# A nanobody against an NlpC/P60 family protein

A leucine in a loop just beyond a helix marks this site on a bacterial NlpC/P60 family protein. The starting nanobody gathers three CDR3 side chains around it and also reaches the helix and two strands. All structures and outcomes here come from computation, not experiment.

Target sequence: MVIDTALAQLGKPYVWAGAGPNVYDCSGLTQFAYRAAGITLPHSSRMQSTMGVPVDRAHLQPGDLVFYYSPVGHVGIYLGDGLMVHAPTSGDVVRVASIDMWGYNTARRLV

Starting nanobody: QVQLQESGGGLVQPGGSLRLSCAASGTDHGLDFMGWYRQAPGKERELVASILGKRNRRYAESVEGRFTISRDNVKNTLYLQMNSLKPEDTAMYYCRDLLSLSWGQGTQVTVSS

Predicted starting complex, target first:
């Protein structure tokens, strides 16, 4: 549910403060996707990074949230096989990317 | 340059089966990141099945147990086997390269009694 909802957003523009259905920022994408599963997330990657239970990078499962920077300023949804879907930055679109992006911080499991 | 061409759509009775094909060229990942989407009239395009790496296959709840995504890397072709078709499955079906975000042109599936 969460992952399929997020992948349906591929190619939609990144817009600061976007939370769907047509444009997204990083935490807006996660908020939109988790709403499909009945889970309400705050529109803030920093706040999202304190929710659920911590997950070691070695034990990531599809659907886990992965967070970047210190302090946290970016979030994506883990897909498996070292990949995430995220809304990366202005001028870009929702896309699949490696979790091996600079600044990996922590991961959280909400379900 | 990614190019995707769907085929195999058609008219089928409820309970019937179809196999969609997506001939791909220009991909650089061996069909490891591919999806099938569909769009019914008046609705948004939705993801129905995906390949996310060598072993990860995902399906929308509405098609799970009825649809199977697969690929043939020798023929560079993605497939969607659709069984137990229902009128609700009527839509234009598109394949998509999930890394380049390229779309195929679509193939129509119509399920009617």
């Amino acid at each position: 549910m969460v992952i399929d909802t997020a992948l349906a957003q591929l190619g939609k523009p990144y817009v600061w403060a976007g939370a769907g259905p047509n444009v997204y920022d990083c935490s807006g994408l996660t908020q939109f996707a988790y709403r499909a599963a009945g889970i309400t997330l705050p529109h803030s990657s920093r706040m999202q990074s304190t929710m659920g239970v911590p997950v070691d990078r070695a034990h990531l499962q599809p659907g886990d949230l992965v967070f970047y920077y210190s302090p946290v300023g970016h979030v994506g949804i883990y897909l498996g096989d070292g990949l995430m879907v995220h809304a990366p930055t202005s001028g870009d679109v929702v896309r699949v990317a490696s979790i091996d992006m600079w600044g990996y911080n922590t991961a959280r499991r909400l379900v | 340059q990614v190019q995707l061409q769907e085929s195999g759509g058609g008219l089928v009775q409820p309970g019937g089966s179809l196999r969609l094909s997506c001939a791909a060229s220009g991909t650089d990942h061996g069909l490891d990141f591919m999806g099938w989407y569909r769009q019914a009239p008046g609705k948004e395009r939705e993801l129905v099945a995906s390949i996310l790496g060598k072993r990860n296959r995902r399906y929308a709840e509405s098609v799970e147990g009825r649809f199977t995504i697969s690929r043939d890397n020798v023929k560079n072709t993605l497939y969607l086997q659709m069984n137990s078709l229902k009128p609700e499955d009527t839509a234009m079906y598109y394949c998509r390269d999930l890394l380049s975000l390229s779309w195929g042109q679509g193939t129509q599936v119509t399920v009617s009694s």

Numbering runs sequentially along each chain rather than following an antibody scheme. Mutations are always in the binder, and each trial is compared with the current lead, the best design so far.

## The helix and the neighbouring strands

Trial 1 is Ser50→Met + Arg58→Tyr. In CDR2, Ser50 grazes target Leu7, while Arg58 lies against target Ile3 and forms a salt bridge with Asp4. Predicted binding is much weaker, and the model cannot place the binder reliably. Crowding by methionine or the missing charge could be responsible.

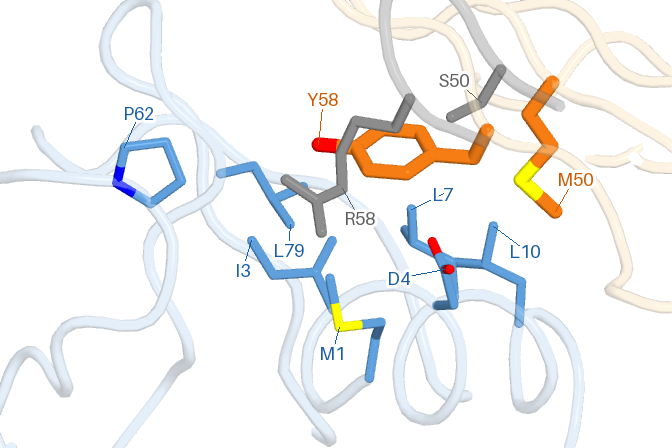
Ser50→Met + Arg58→Tyr near target Ile3, Asp4 and Leu7, with old side chains gray, new ones orange and target residues blue. Throughout, dashed lines are the polar contacts of just the one model drawn; the discussion ignores those that don't recur across predictions.

Trial 2 makes Phe33→Tyr + Tyr59→Asp. Phe33, in CDR1, rests on target Leu83, and Tyr59, in CDR2, brushes target Asp4. The pair is expected to help and enters the current lead. Both positions keep their contacts, and framework Glu44 gains a salt bridge with target Lys12. Neither mutation can be credited alone.

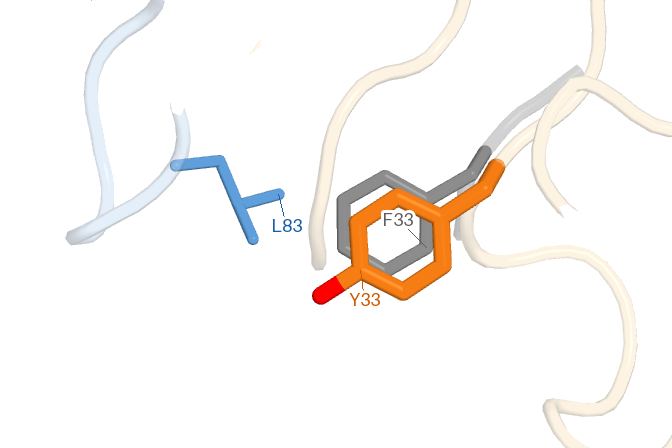
Phe33→Tyr beside target Leu83.

Trial 3, Leu52→Trp, replaces a CDR2 residue touching target Leu7. The predicted loss is large, with no dependable binding arrangement. The indole ring is probably too big for this space.

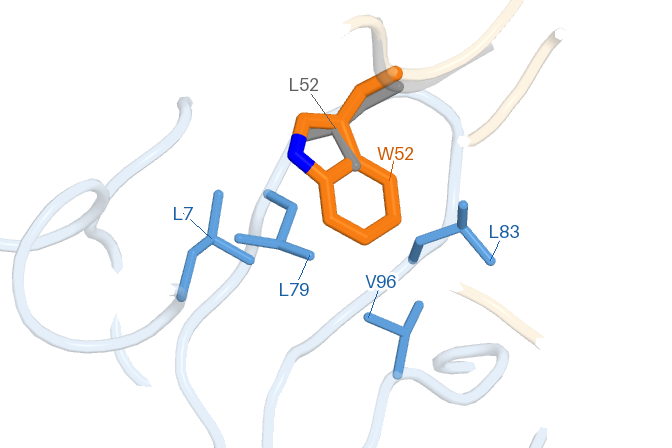
Leu52→Trp with target Leu7, Leu79, Leu83 and Val96.

## Around target Leu10 and Leu83

Trial 4 combines Tyr33→Phe + Leu101→Phe. Tyr33 contacts target Leu83, and Leu101, in CDR3, contacts target Leu10. The predicted effect is strongly negative. Both contacts persist, and Phe101 also reaches target Gly11, Val93 and Arg95. However, the Glu44 salt bridge disappears and binder Leu99 leaves target Val96. The larger ring may shift the binder, though the lost hydroxyl could also matter.

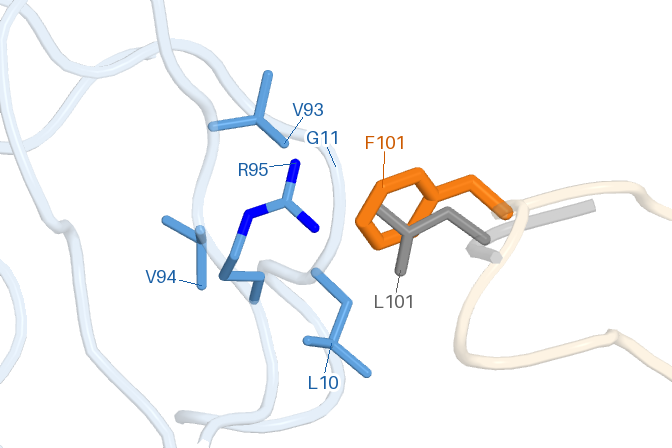
Leu101→Phe among target Leu10, Gly11, Val93 and Arg95.

In trial 5, Tyr33→Glu + Ser50→Asp changes the residues beside target Leu83 and Leu7, respectively. This is expected to hurt badly, and the complex becomes uncertain. Carboxylates are costly to bury against leucines, which may explain the result.

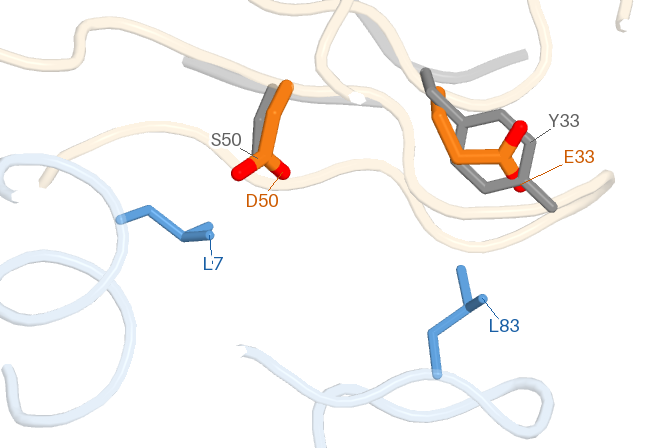
Tyr33→Glu + Ser50→Asp near target Leu7 and Leu83.

Trial 6 is Leu52→Ile + Arg96→Lys. Leu52 touches target Leu7, while Arg96, in CDR3, lies along target Leu10 and hydrogen-bonds to its backbone. Predicted binding is weaker. Ile52 still meets Leu7, and Lys96 keeps the hydrogen bond but loses the packing. That loss may matter, as may isoleucine's different branching.

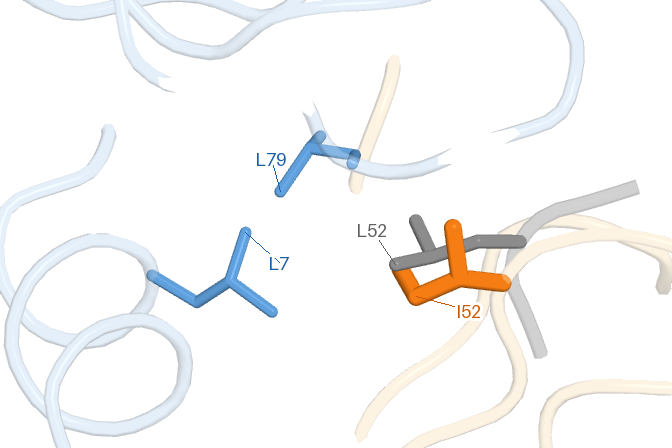
Leu52→Ile beside target Leu7 and Leu79.

Trial 7 brings Asp59→Asn + Leu99→Ala. Asp59 only skims target Asp4, whereas Leu99, in CDR3, sits against target Val96. A large predicted loss follows, with no trustworthy placement of the binder. Alanine is probably too short to cover Val96, although its effect is not isolated.

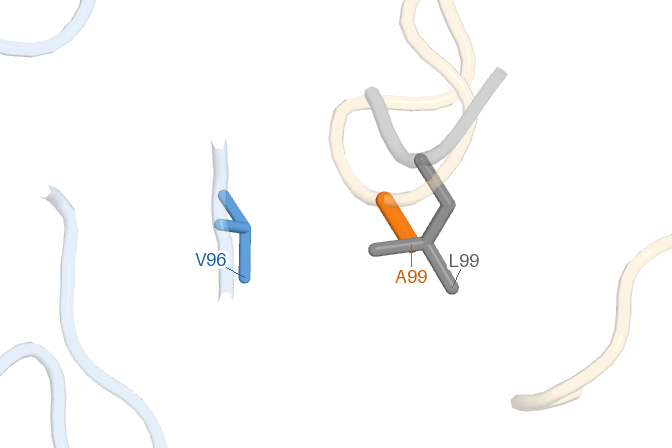
Leu99→Ala opposite target Val96.

## The Asp81 loop and the CDR3 face

Trial 8 pairs Gly53→Asn + Arg96→Leu. Gly53, in CDR2, has only glancing contact with target Asp81, and Arg96 both touches and hydrogen-bonds to target Leu10. The result is a predicted gain, and both mutations join the current lead.

Asn53 hydrogen-bonds to Asp81, and binder Tyr33 now bonds to both Asp81 and the backbone of target Gly80. Leu96 keeps the packing against Leu10 without the hydrogen bond. Framework Leu47 gains contact with target Ala8, while binder Asn56 loses its bond to the backbone of target Leu79. Better polar pairing and a nonpolar partner for Leu10 could each contribute.

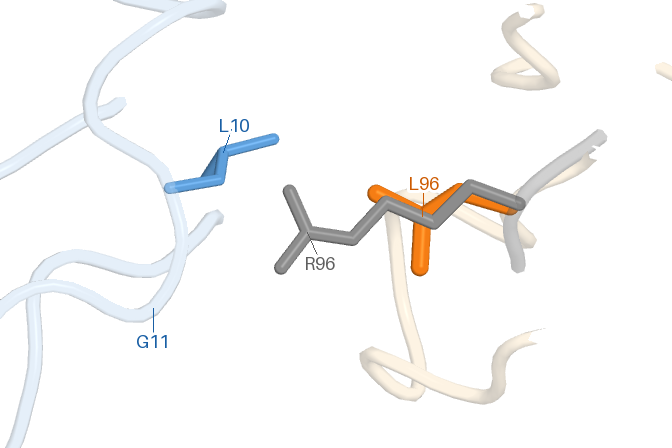
Arg96→Leu beside target Leu10 and Gly11.

Trial 9 tests Asn56→Leu + Leu98→Tyr. Asn56, in CDR2, now just grazes target Leu79, and Leu98, in CDR3, spans target Leu7 and Leu10. Predicted binding is far weaker. Leu56 finds no lasting partner, while Tyr98 keeps both leucines and adds target Val96. An exposed leucine or an oversized ring may be the cost, but the contacts do not settle it.

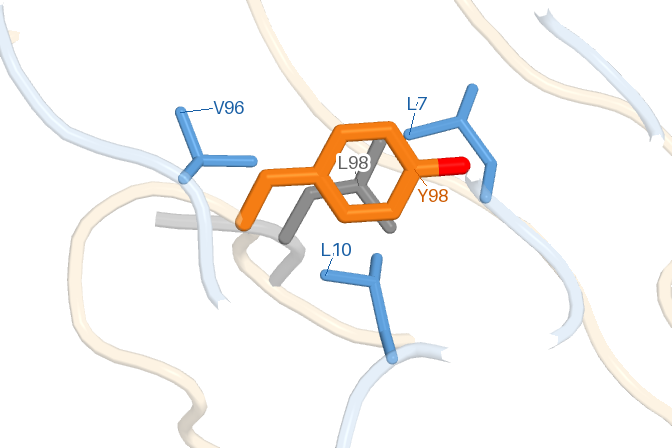
Leu98→Tyr with target Leu7, Leu10 and Val96.

Trial 10, Leu98→Met, changes that same neighbour of target Leu7 and Leu10 alone. The predicted effect is positive, so Met98 is carried forward. It touches the same two leucines, and binder Leu52 regains contact with Leu7. That also happens in trial 9, so it cannot by itself account for the outcome. Methionine's flexible, unbranched chain may simply fit more comfortably.

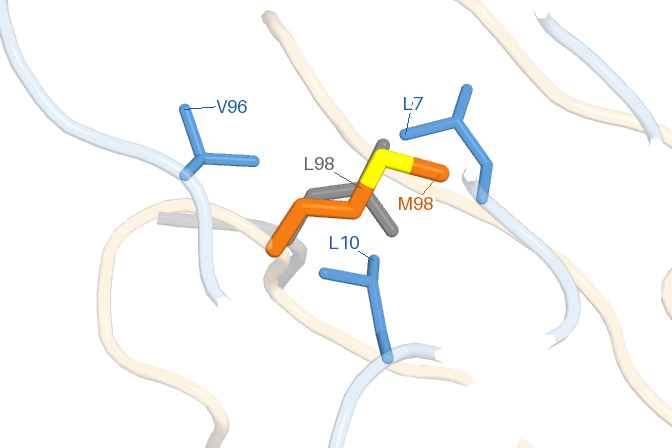
Leu98→Met with target Leu7, Leu10 and Val96.

## The aspartate edges and the leucine patch

Trial 11 is Arg58→Asn, at the residue that contacts target Ile3 and forms a salt bridge with Asp4. Predicted binding is essentially unchanged, and the current lead stays. Asn58 makes no persistent contact, but binder Arg57 takes over the salt bridge, which plausibly compensates. Binder Asp32 also comes close to the like-charged target Asp81.

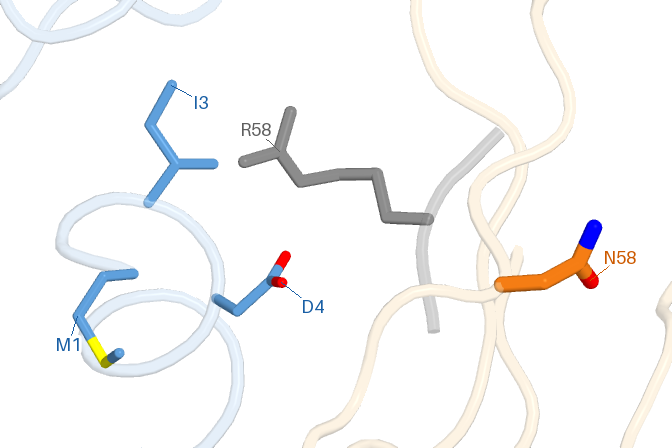
Arg58→Asn near target Met1, Ile3 and Asp4.

Trial 12 makes Tyr33→Leu. Tyr33 now contacts target Leu79, Asp81 and Leu83 and hydrogen-bonds to Gly80 and Asp81. The mutation is expected to hurt. Leucine retains only Leu83, suggesting that tyrosine's reach and hydroxyl both count here.

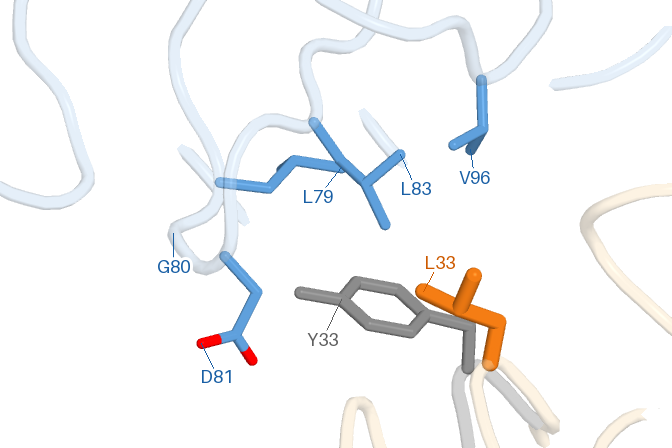
Tyr33→Leu facing target Leu79, Gly80, Asp81 and Leu83.

Trial 13, Leu96→Trp, alters a partner of target Leu10. It gives a large predicted loss. Tryptophan still touches Leu10, but binder Leu47 comes away from target Asp4, perhaps because the bulkier ring displaces the framework.

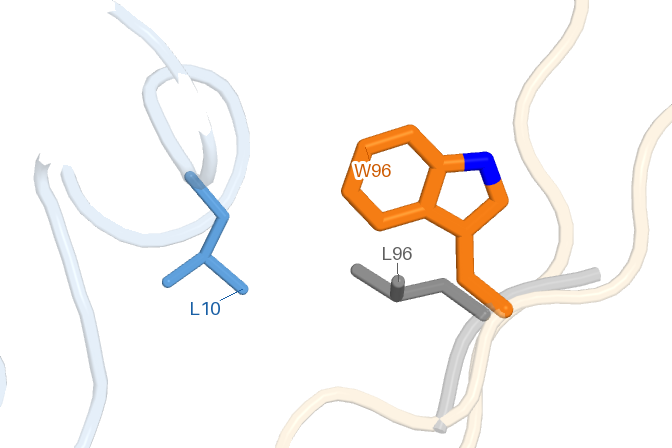
Leu96→Trp against target Leu10.

Trial 14 combines Asn53→Tyr + Arg58→Met. Asn53 hydrogen-bonds to target Asp81, and Arg58 engages target Ile3 and Asp4. The predicted effect is sharply negative. Tyr53 touches Asp81 without bonding, and binder Tyr33 loses target Leu79 and its bond to Gly80. Met58 holds no stable contact, and binder Asp59 approaches the like-charged Asp4 with no replacement salt bridge. Both polar edges appear to suffer.

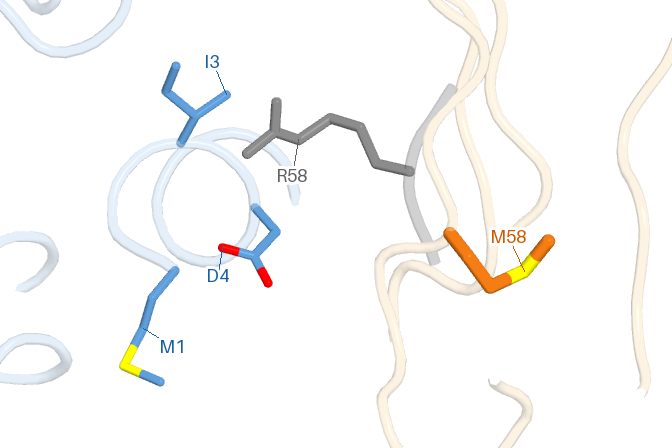
Arg58→Met near target Met1, Ile3 and Asp4.

In trial 15, Leu101→Trp replaces a residue lying against target Leu10 and Arg95. Predicted binding is much weaker. Trp101 keeps Leu10 but trades Arg95 for Gly11. Binder Met98 reaches target Val96, while Leu52 slips off target Leu7. Together with trial 4, this suggests that aromatic bulk here disturbs the fit elsewhere.

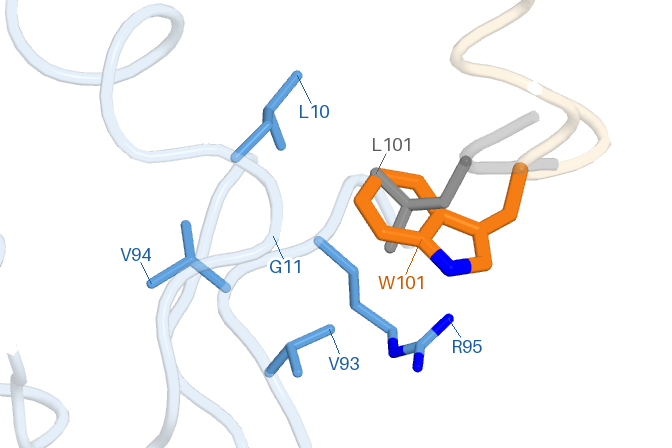
Leu101→Trp among target Leu10, Gly11, Val93 and Arg95.

Trial 16 is Tyr33→Leu + Leu52→Lys. Tyr33 engages the target from Leu79 to Leu83, and Leu52 touches target Leu7. The predicted loss is large. Leu33 only brushes target Leu83 and Val96, and Lys52 swaps Leu7 for a hydrogen bond to the Leu79 backbone. Since Tyr33→Leu alone costs less, lysine probably adds a penalty by bringing charge to a nonpolar surface.

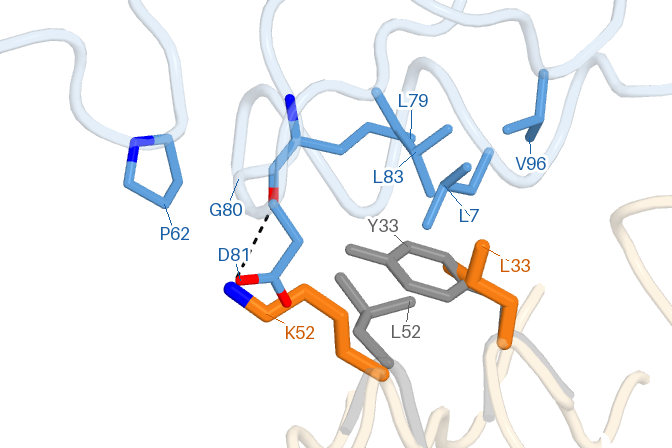
Tyr33→Leu + Leu52→Lys near target Leu7, Leu79, Asp81 and Leu83.

## What this target wants

The best design comes from trial 10 and carries Phe33→Tyr + Gly53→Asn + Tyr59→Asp + Arg96→Leu + Leu98→Met. Its predicted binding is far stronger than the start's, and its interface is modelled with confidence.

Final nanobody: QVQLQESGGGLVQPGGSLRLSCAASGTDHGLDYMGWYRQAPGKERELVASILNKRNRRDAESVEGRFTISRDNVKNTLYLQMNSLKPEDTAMYYCLDMLSLSWGQGTQVTVSS

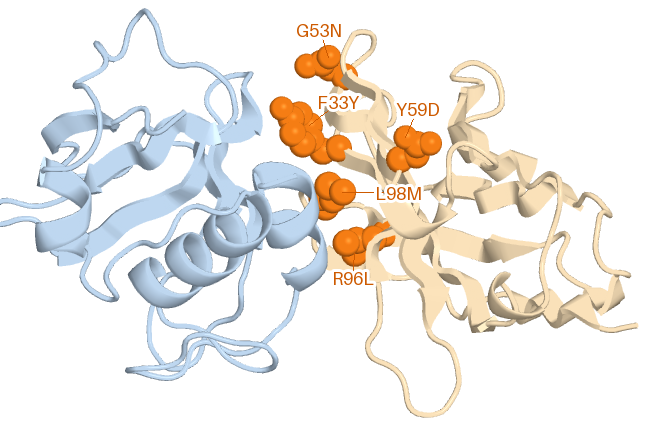
The whole final complex, with the target pale blue, the binder pale orange and side chains that differ from the start as orange spheres.

The predictions favor medium-sized nonpolar side chains over target Leu7, Leu10 and Val96, supplied by binder Leu52, Leu96, Met98, Leu99 and Leu101. At the target's Gly80–Asp81 loop they favor hydrogen-bond donors, namely Asn53 and Tyr33, whose ring also covers Leu79 and Leu83. Target Asp4 appears to suit a nearby arginine, from position 58 or 57. In the framework, Tyr37 and Arg45 bond to the target backbone, Leu47 rests on the helix, and Glu44 pairs with target Lys12, though none is tested by mutation.

The predictions argue against tryptophan at 52, 96 or 101. Less certainly, because the evidence comes from paired mutations, they also disfavor charges against the leucine patch, a larger residue at 50 and a shorter one at 99. Throughout, they favor side chains that preserve their neighbours' contacts over those that merely touch more of the target.